Scientist: The target is a PB1 domain-containing protein from Mesangiospermae: MAGNKIIAICQLGGEFETGEDGSLSYKGGDAHAIDVDDQMKFNDFKTEVAEMFNCSFNTVSLKYFLPGNKKTLITISNDKDLQRMIKFNRDSVTTDVFVILEEIVERDVSNMPASR

The starting minibinder is: SELAETRAAVEELEGLIAELEELFEEVGEDSADARDRKRGVKEGKELIAEYFEVLKDPNADEDPADFRRFLGQFIPAFKEIRADLRRRLRAQ

In silico complex, binder last:
Amino acid sequence: MAGNKIIAICQLGGEFETGEDGSLSYKGGDAHAIDVDDQMKFNDFKTEVAEMFNCSFNTVSLKYFLPGNKKTLITISNDKDLQRMIKFNRDSVTTDVFVILEEIVERDVSNMPASR
Amino acid sequence: SELAETRAAVEELEGLIAELEELFEEVGEDSADARDRKRGVKEGKELIAEYFEVLKDPNADEDPADFRRFLGQFIPAFKEIRADLRRRLRAQ
């Protein structure tokens, strides 16, 4: 594998199950593979995920596990976070990325015609 | 031995977690000057790179607030790795 590149196995629609040792495993859902290299920008990666799953860019939250940890997810929020995920998983062919759809926290109050 | 190696790994993680927690506080200090916060980002990156045996990033141009946010997620994940190793020691 030339350069800093991994395959992100992006997953949505499944559920986490807790094993006997407390480790999380993801069951069900859909999966799509996206090539990620050290030149990719976070917004481009997130856009590709949103397009593949036909969901809103603004609702997508992206999370992964550190190697050796299957209990706590780390959120990818910017270019540096994405490049850290790639660096941590350099020795792997693939890494799992979990797609979490989050509701927009605030509504646009300009679209609410009446308060009563 | 496997037991001795696991015990050494727990000791290493204890030290690294303590240093990262200290850096987490220092990088977020409003009273710290920008030079000190940038040094903290560099030091934190070096500690993390050393553990994962990846190329060090000597550049401290990352926004300290963004790096601190990452540390806030990284440290708990790191603690879970330590907890898993501790459980393995108890199973012996």
């Amino acid at each position: 594998m030339a350069g800093n590149k991994i395959i992100a196995i992006c997953q949505l629609g499944g559920e986490f199950e807790t094993g006997e040792d407390g480790s999380l495993s993801y069951k069900g859902g859909d999966a799509h593979a996206i090539d990620v290299d050290d030149q990719m920008k976070f917004n481009d990666f997130k856009t590709e995920v949103a397009e593949m799953f036909n969901c809103s860019f603004n609702t997508v939250s992206l999370k992964y596990f550190l190697p050796g940890n299957k209990k706590t997810l780390i959120t990818i929020s910017n270019d540096k976070d994405l490049q850290r995920m790639i660096k941590f998983n350099r020795d792997s062919v693939t890494t799992d990325v979990f797609v979490i759809l989050e509701e927009i926290v605030e509504r646009d109050v300009s679209n609410m015609p009446a308060s009563r | 031995s496997e037991l001795a190696e696991t015990r050494a790994a727990v000791e290493e993680l204890e030290g690294l977690i303590a240093e990262l927690e200290e850096l987490f506080e220092e990088v977020g200090e409003d009273s710290a000057d920008a030079r000190d916060r940038k040094r903290g980002v560099k030091e934190g990156k070096e500690l993390i790179a050393e553990y994962f045996e990846v190329l060090k990033d000597p550049n401290a141009d990352e926004d300290p607030a963004d790096f601190r946010r990452f540390l806030g997620q990284f440290i708990p994940a790191f603690k879970e790795i330590r907890a898993d190793l501790r459980r393995r020691l108890r199973a012996q």

Colleague: All structures and outcomes here are computed predictions, untested by experiment.

Scientist: The first step gives the binder tyrosine in place of Asp66 and valine in place of Phe70. Does it gain or lose affinity?

Colleague: It loses a great deal of predicted affinity. On helix 3, Phe70 rests against target Ile74, Arg84 and Phe88, while Asp66 only grazes target Asn78. The variant cannot be placed reliably. Valine may be too short to cover that patch, though either substitution could be responsible.

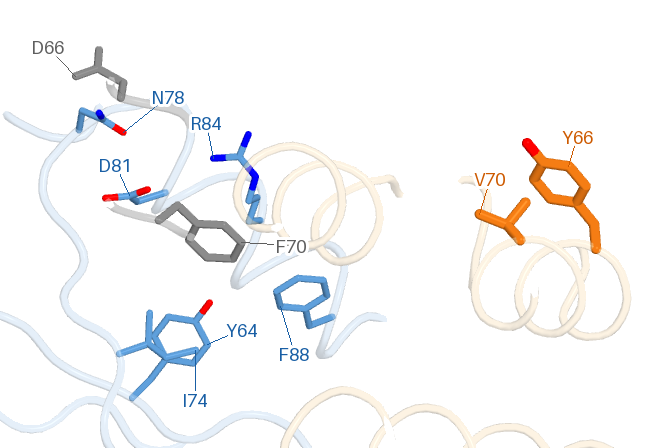
Valine at 70 and tyrosine at 66, overlaid on the earlier pose near target Ile74, Asn78, Arg84 and Phe88, with old side chains gray, new ones orange and target residues blue. These views use one predicted model apiece and draw its polar contacts as dashes; only those that persist from model to model count as bonds in the text.

Scientist: Is leucine in place of Asp66, with tyrosine in place of Pro76, a gain or a loss?

Colleague: Seemingly a large loss, as modelled. These helix 3 positions originally just brush target Asn78 and Thr72, respectively. No dependable binding arrangement emerges, and such light contacts do not explain why.

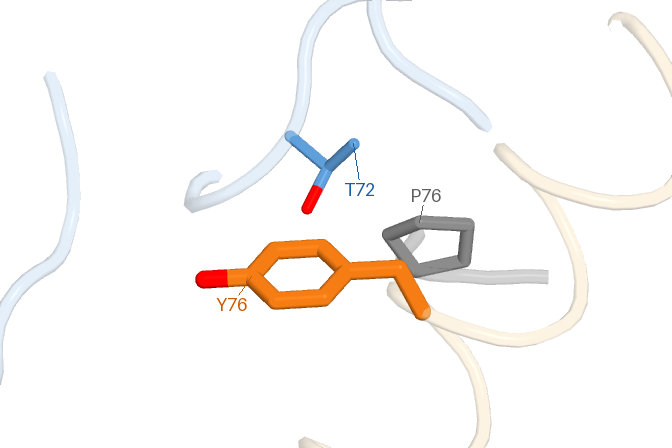
Tyrosine in place of Pro76, with target Thr72.

Scientist: How does lysine in place of Arg69, with leucine in place of Gln73, stack up against the parent sequence?

Colleague: Far behind in predicted binding, with its position uncertain. Arg69 forms a salt bridge with target Asp81, and Gln73 lies against target Ile74 and Thr75, hydrogen bonding to the latter's backbone and side chain. Lysine keeps the charge with less reach, and leucine's side chain cannot hydrogen bond, so both may contribute.

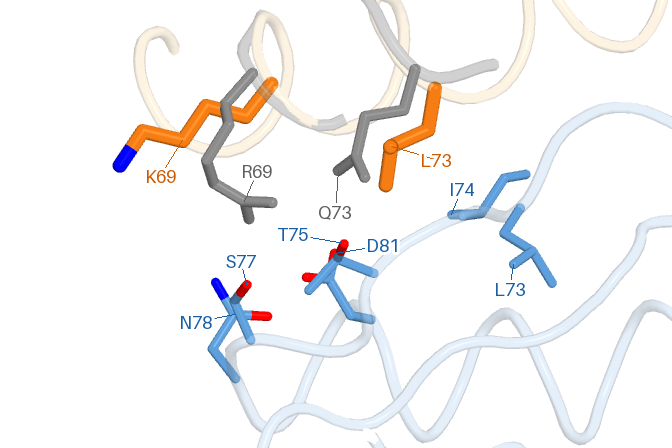
Lysine at 69 and leucine at 73, overlaid on the earlier pose near target Ile74, Thr75 and Asp81.

Scientist: Does glutamate in place of Leu47, with aspartate in place of Ile81, strengthen or weaken the complex?

Colleague: It strengthens the predicted complex, and both substitutions enter the parent sequence. Leu47 on helix 2 has no lasting contact, whereas glutamate forms salt bridges with target Arg84 and Lys87. On helix 3, Ile81 leans on target Gly68 and Asn69, while aspartate hydrogen bonds to Asn69. The binder shifts, bringing its Glu43 against target Phe88 and separating its Glu62 from target Arg84. Both new residues plausibly suit their polar neighbors, but their contributions cannot be separated.

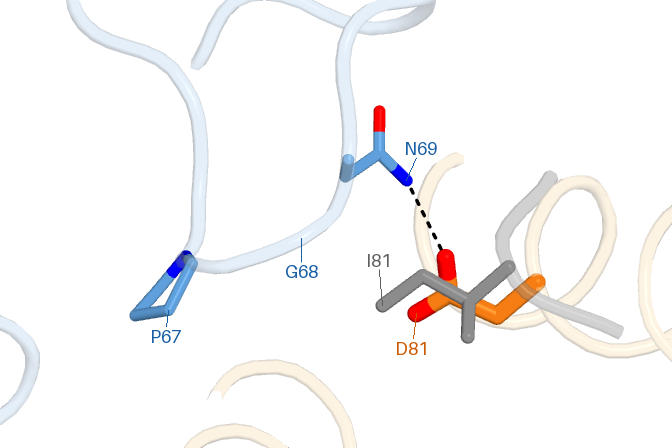
Aspartate in place of Ile81, with target Pro67, Gly68 and Asn69.

Scientist: Does aspartate in place of Glu46 gain or lose affinity?

Colleague: It gains predicted affinity and is carried forward. Glu46 on helix 2 skims target Arg90, and the shorter aspartate has no consistent partner. The contacts leave this improvement unexplained.

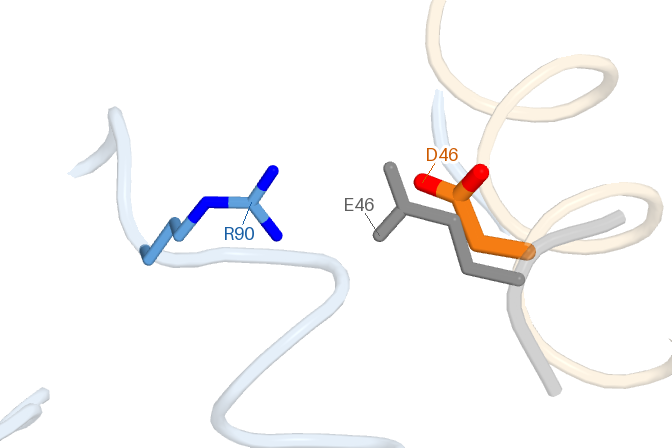
Aspartate in place of Glu46, with target Arg90.

Scientist: In your view, is aspartate in place of Glu80 a gain or a loss?

Colleague: Seemingly neither; the prediction is a wash, so Glu80 stays. Either acid at this helix 3 position sits against target Lys71. Aspartate adds a hydrogen bond to target Thr72, but binder Asp66 also approaches target Asp81, and that repulsion might offset it.

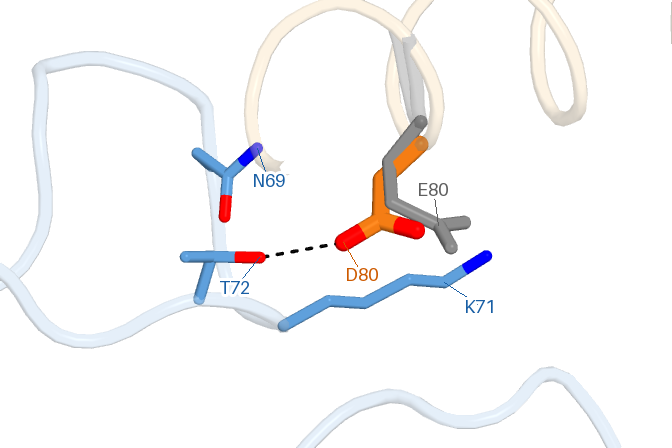
Aspartate in place of Glu80, with target Asn69, Lys71 and Thr72.

Scientist: How does tyrosine in place of Glu43, with leucine in place of Gln73, compare with the parent sequence?

Colleague: Far behind it in modelled binding. Tyrosine on helix 2 reaches target Pro67 and hydrogen bonds to the Phe88 backbone, but gives up glutamate's salt bridge with target Arg90. Leucine still touches target Ile74 but loses the bond to the Thr75 backbone. The new contacts apparently fail to repay the lost polar ones.

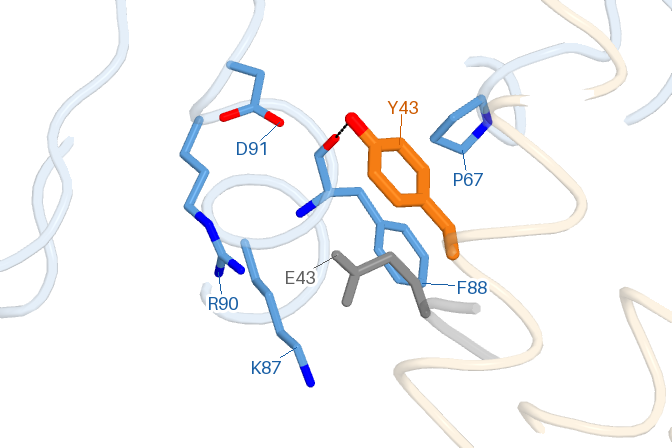
Tyrosine in place of Glu43, with target Pro67, Phe88 and Arg90.

Scientist: Does tyrosine in place of Arg37 strengthen or weaken the complex?

Colleague: It greatly weakens the computed complex. Arg37 on helix 2 lightly meets target Pro67 and Gly68, while tyrosine just reaches target Lys71. A rigid ring may suit this loop less than flexible arginine, but these faint contacts hardly account for the drop.

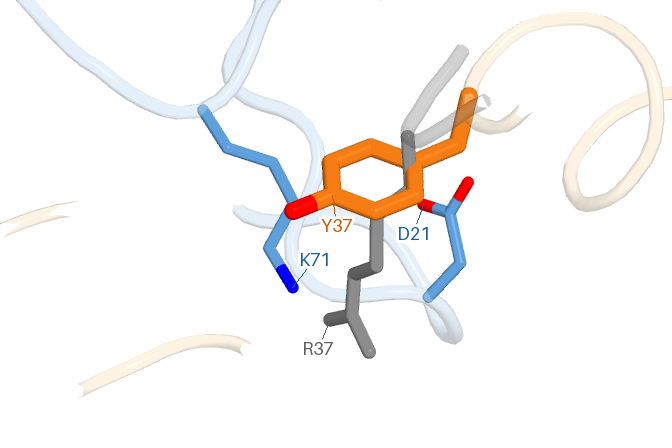
Tyrosine in place of Arg37, with target Asp21 and Lys71 and the old binder overlaid on the new pose.

Scientist: With methionine in place of Ala77 and arginine in place of the binder's Asp81, is affinity gained or lost?

Colleague: Much of the predicted affinity is lost, and no trustworthy pose remains. In the parent sequence, Ala77 nestles against target Thr72, and both its backbone and binder Asp81 hydrogen bond to target Asn69. Longer side chains could crowd that loop, and arginine also reverses a charge.

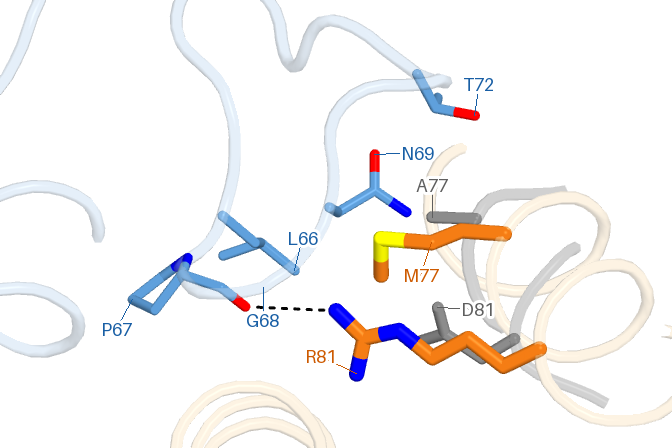
Methionine at 77 and arginine at 81, with target Leu66, Asn69 and Thr72.

Scientist: Would you call glutamine in place of Asp36, with methionine in place of Arg39, a gain or a loss?

Colleague: A heavy predicted loss. Both original helix 2 residues rest on target Pro67. Glutamine moves to target Gly68 and Asn69, and methionine scarcely reaches Pro67. Binder Ala77 and Asp81 lose their hydrogen bonds to Asn69, suggesting a wider disturbance along this target loop.

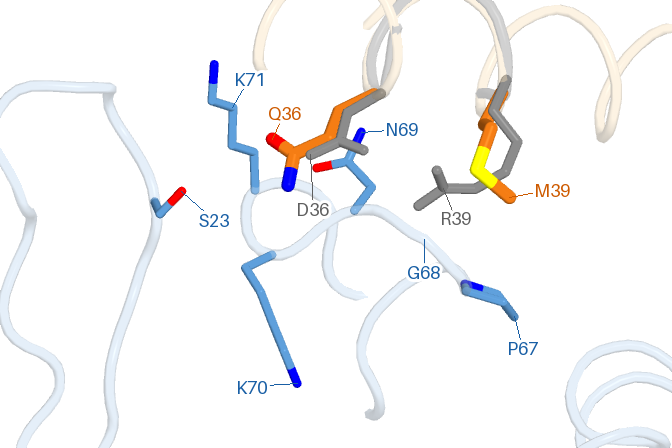
Glutamine at 36 and methionine at 39, with target Pro67, Gly68 and Asn69 and the old binder overlaid on the new pose.

Scientist: How does phenylalanine in place of Gly40, with histidine in place of Arg69, stack up?

Colleague: Far behind the parent sequence in the predictions, without a reliable placement. Gly40 on helix 2 sits just within reach of target Pro67, where a ring may not fit. Histidine, shorter than arginine and mostly neutral, would probably forfeit the salt bridge to target Asp81.

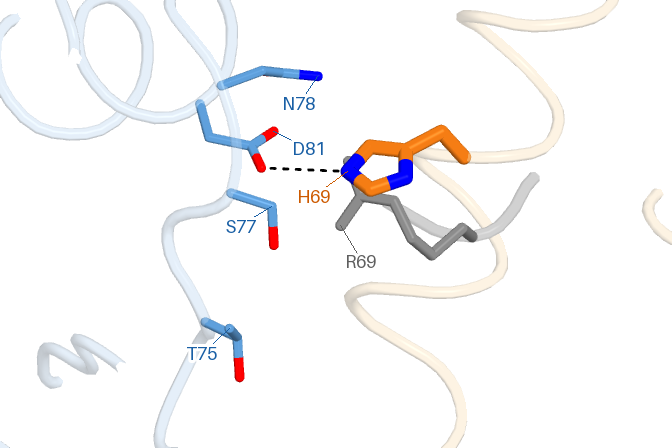
Histidine in place of Arg69, with target Thr75, Asn78 and Asp81.

Scientist: Does leucine in place of Phe74, with aspartate in place of Glu80, strengthen or weaken the complex?

Colleague: It greatly strengthens the modelled complex, and both join the parent sequence. Leucine on helix 3 meets target Leu66 and Phe88, just as phenylalanine does. Asp80 again bonds to target Thr72, while binder Arg39 and Glu43 gain contact with target Asp91 and Lys87, respectively. Since Asp80 alone makes little difference, leucine appears decisive, by itself or in combination. Its smaller side chain may let the helices settle better around this hydrophobic patch.

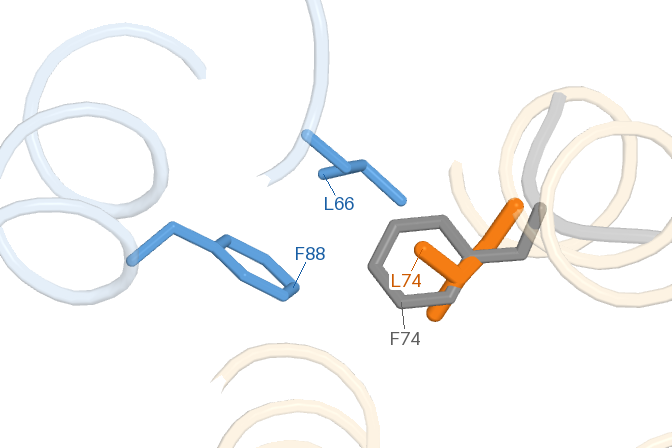
Leucine in place of Phe74, with target Leu66 and Phe88.

Scientist: Does asparagine in place of Asp36 gain or lose affinity?

Colleague: Neither; predicted affinity is about conserved, and Asp36 stays. Both lie against target Pro67, so the negative charge seems dispensable here.

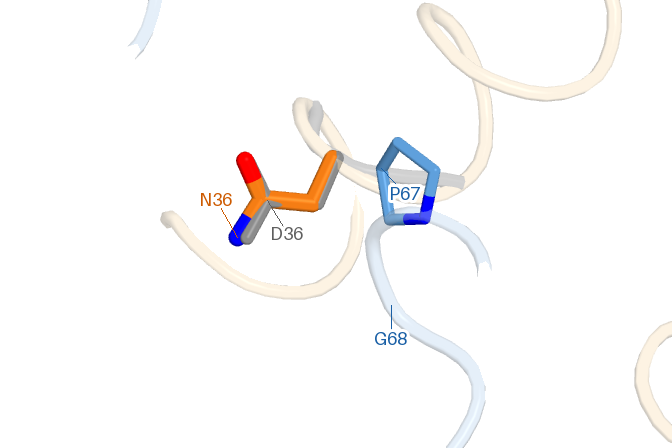
Asparagine in place of Asp36, with target Pro67 and Gly68.

Scientist: Is valine in place of Arg39, with histidine in place of Asp80, a gain or a loss?

Colleague: Seemingly a large loss in computed binding. Arg39 touches target Pro67 and Asp91, and Asp80 engages target Lys71 and Thr72. Neither replacement holds a contact, and the binder shifts, bringing its Tyr51 and Val54 onto target Phe88. Either original residue may help fix the binder's position.

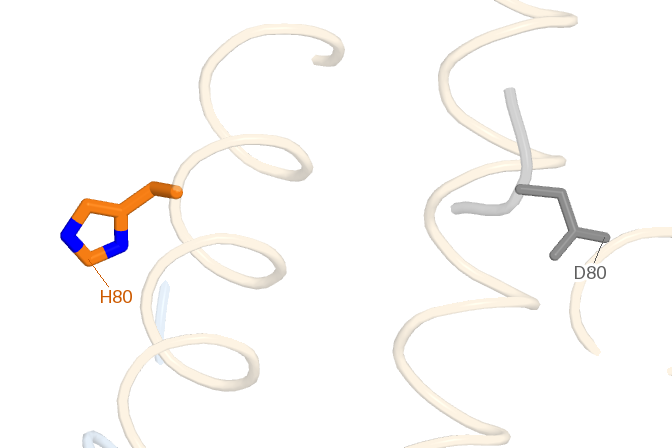
Histidine in place of Asp80, with the old binder overlaid on the new pose and no target residue near enough to draw.

Scientist: How does methionine in place of Ala77, on its own, compare with the parent sequence?

Colleague: Far behind it in expected binding. Methionine touches more of the target, spanning Leu66, Asn69, Thr72 and Ile74, but the backbone hydrogen bond to Asn69 disappears. Binder Arg37, Gln73 and Asp80 also lose contacts. Alanine's small size probably permits a close approach that extra bulk prevents.

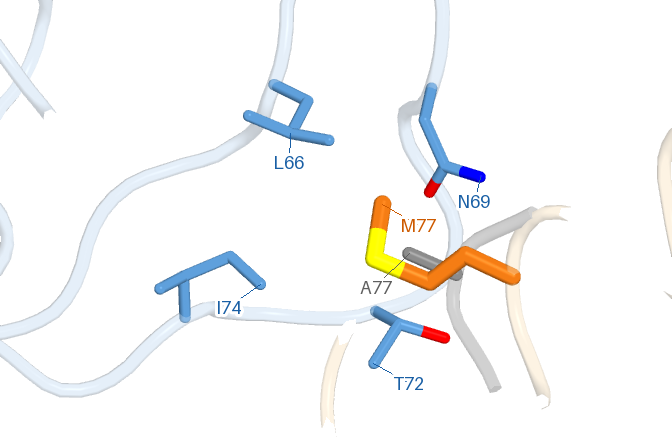
Methionine in place of Ala77, with target Leu66, Asn69, Thr72 and Ile74.

Scientist: Does tyrosine in place of Lys42 strengthen or weaken the complex?

Colleague: It sharply weakens the predicted complex. Neither residue at this helix 2 position keeps contact with the target, yet the binder moves, and its Asp36, Arg37 and Arg39 leave target Pro67, Gly68 and Asp91, respectively. Direct contacts offer no reason for that movement.

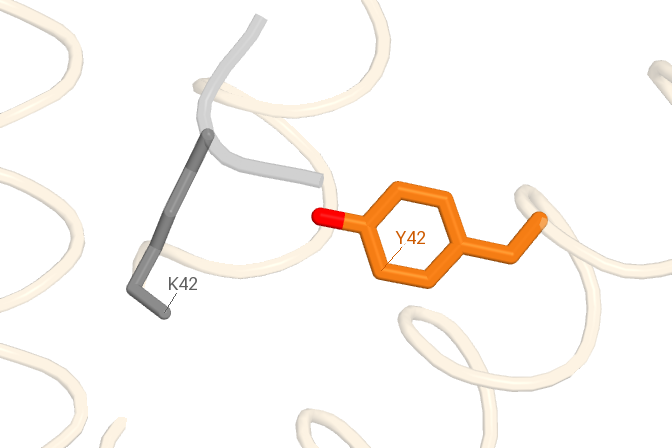
Tyrosine in place of Lys42, with the old binder overlaid on the new pose and no target residue near enough to draw.

Scientist: This step puts isoleucine in place of Glu43 and glutamate in place of Asp80. Does affinity rise or fall?

Colleague: Predicted affinity falls steeply. Glu43 lies along target Lys87 and Phe88 and pairs with Arg90, while Asp80 bonds to target Thr72. Neither replacement stays in contact as the binder repositions. Because glutamate at 80 is tolerated in an earlier parent sequence, suspicion falls more on isoleucine, though this step cannot isolate it.

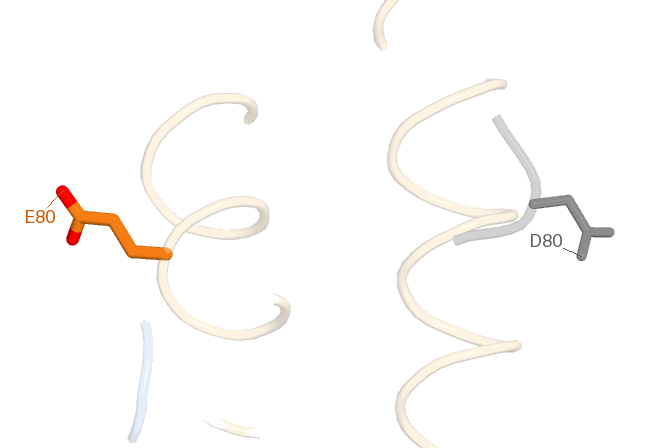
Glutamate in place of Asp80, with the old binder overlaid on the new pose and no target residue near enough to draw.

Scientist: Is leucine in place of Glu43, with valine in place of Leu74, a gain or a loss?

Colleague: A large loss, going by the prediction. Leucine at 43 keeps none of glutamate's contacts, valine retains target Leu66 but misses Phe88, and the pose changes. Losing the charge, shortening the hydrophobic side chain, or both could loosen the hold around Phe88.

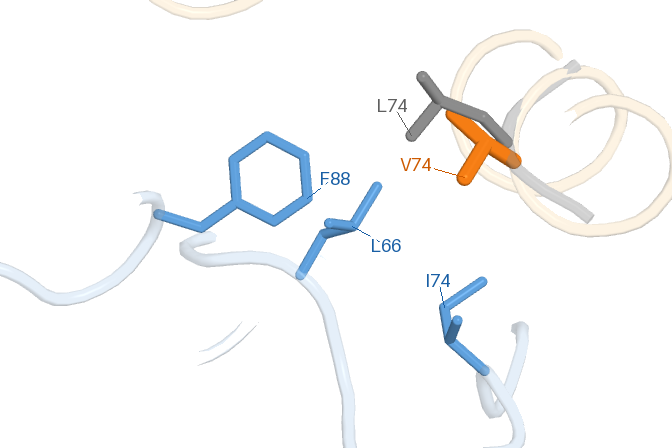
Valine in place of Leu74, with target Leu66, Ile74 and Phe88.

Scientist: How does aspartate in place of Glu43, with tryptophan in place of Leu74, stack up?

Colleague: Far behind the parent sequence in modelled binding. Aspartate keeps target Phe88 and the Arg90 salt bridge but misses Lys87. Tryptophan adds target Pro67 to Leu66 and Phe88, yet binder Arg37 loses its hydrogen bond to the target Gly68 backbone, and binder Phe78 leaves Leu66. The large ring may displace its neighbors, though the shorter acid could also matter.

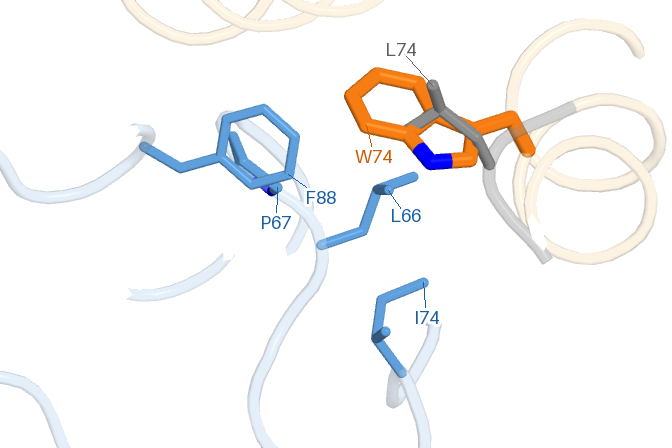
Tryptophan in place of Leu74, with target Leu66, Pro67 and Phe88.

Scientist: Which design is best overall?

Colleague: The one with aspartate in place of Glu46, Glu80 and Ile81, glutamate in place of Leu47, and leucine in place of Phe74. It has a confidently modelled interface and is predicted to bind far better than the start: SELAETRAAVEELEGLIAELEELFEEVGEDSADARDRKRGVKEGKDEIAEYFEVLKDPNADEDPADFRRFLGQLIPAFKDDRADLRRRLRAQ

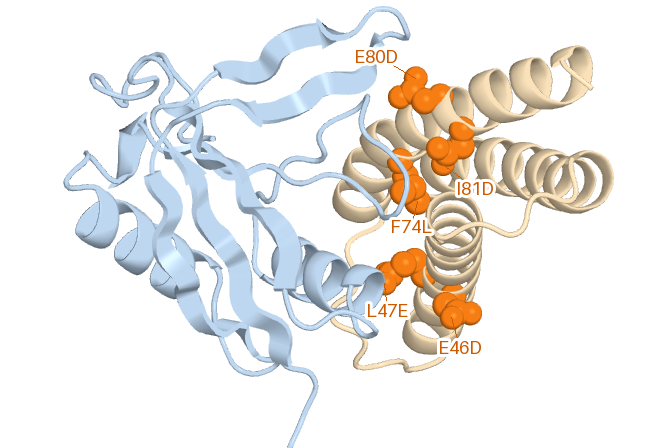
The whole final complex, with the target pale blue, the binder pale orange and side chains that differ from the start as orange spheres.

Scientist: What does this target want from a binder?

Colleague: The predictions favor a closely fitted hydrophobic center, with binder Phe70 and Leu74 against target Phe88, and binder Leu74 and Phe78 against target Leu66. Medium-sized leucine appears to suit position 74, and small alanine suits 77.

Around that center, they favor complementary charges and hydrogen bonds. Binder Glu43, Glu47, Glu50 and Glu62 meet the target's basic patch of Lys80, Arg84, Lys87 and Arg90, while binder Arg69 pairs with target Asp81. Binder Arg37, Gln73 and Asp80 hydrogen bond to target Gly68, Thr75 and Thr72, respectively. Many of these preferences rest on paired substitutions or contacts alone, so they are tentative.

The clearest things to avoid are methionine at 77 and tyrosine at 37 or 42, each predicted to be costly alone. Paired substitutions also argue against removing the acid at 43, the arginines at 39 and 69, or the amide at 73. Across these predictions, preserving the close fit and polar partners tends to count for more than touching extra target surface.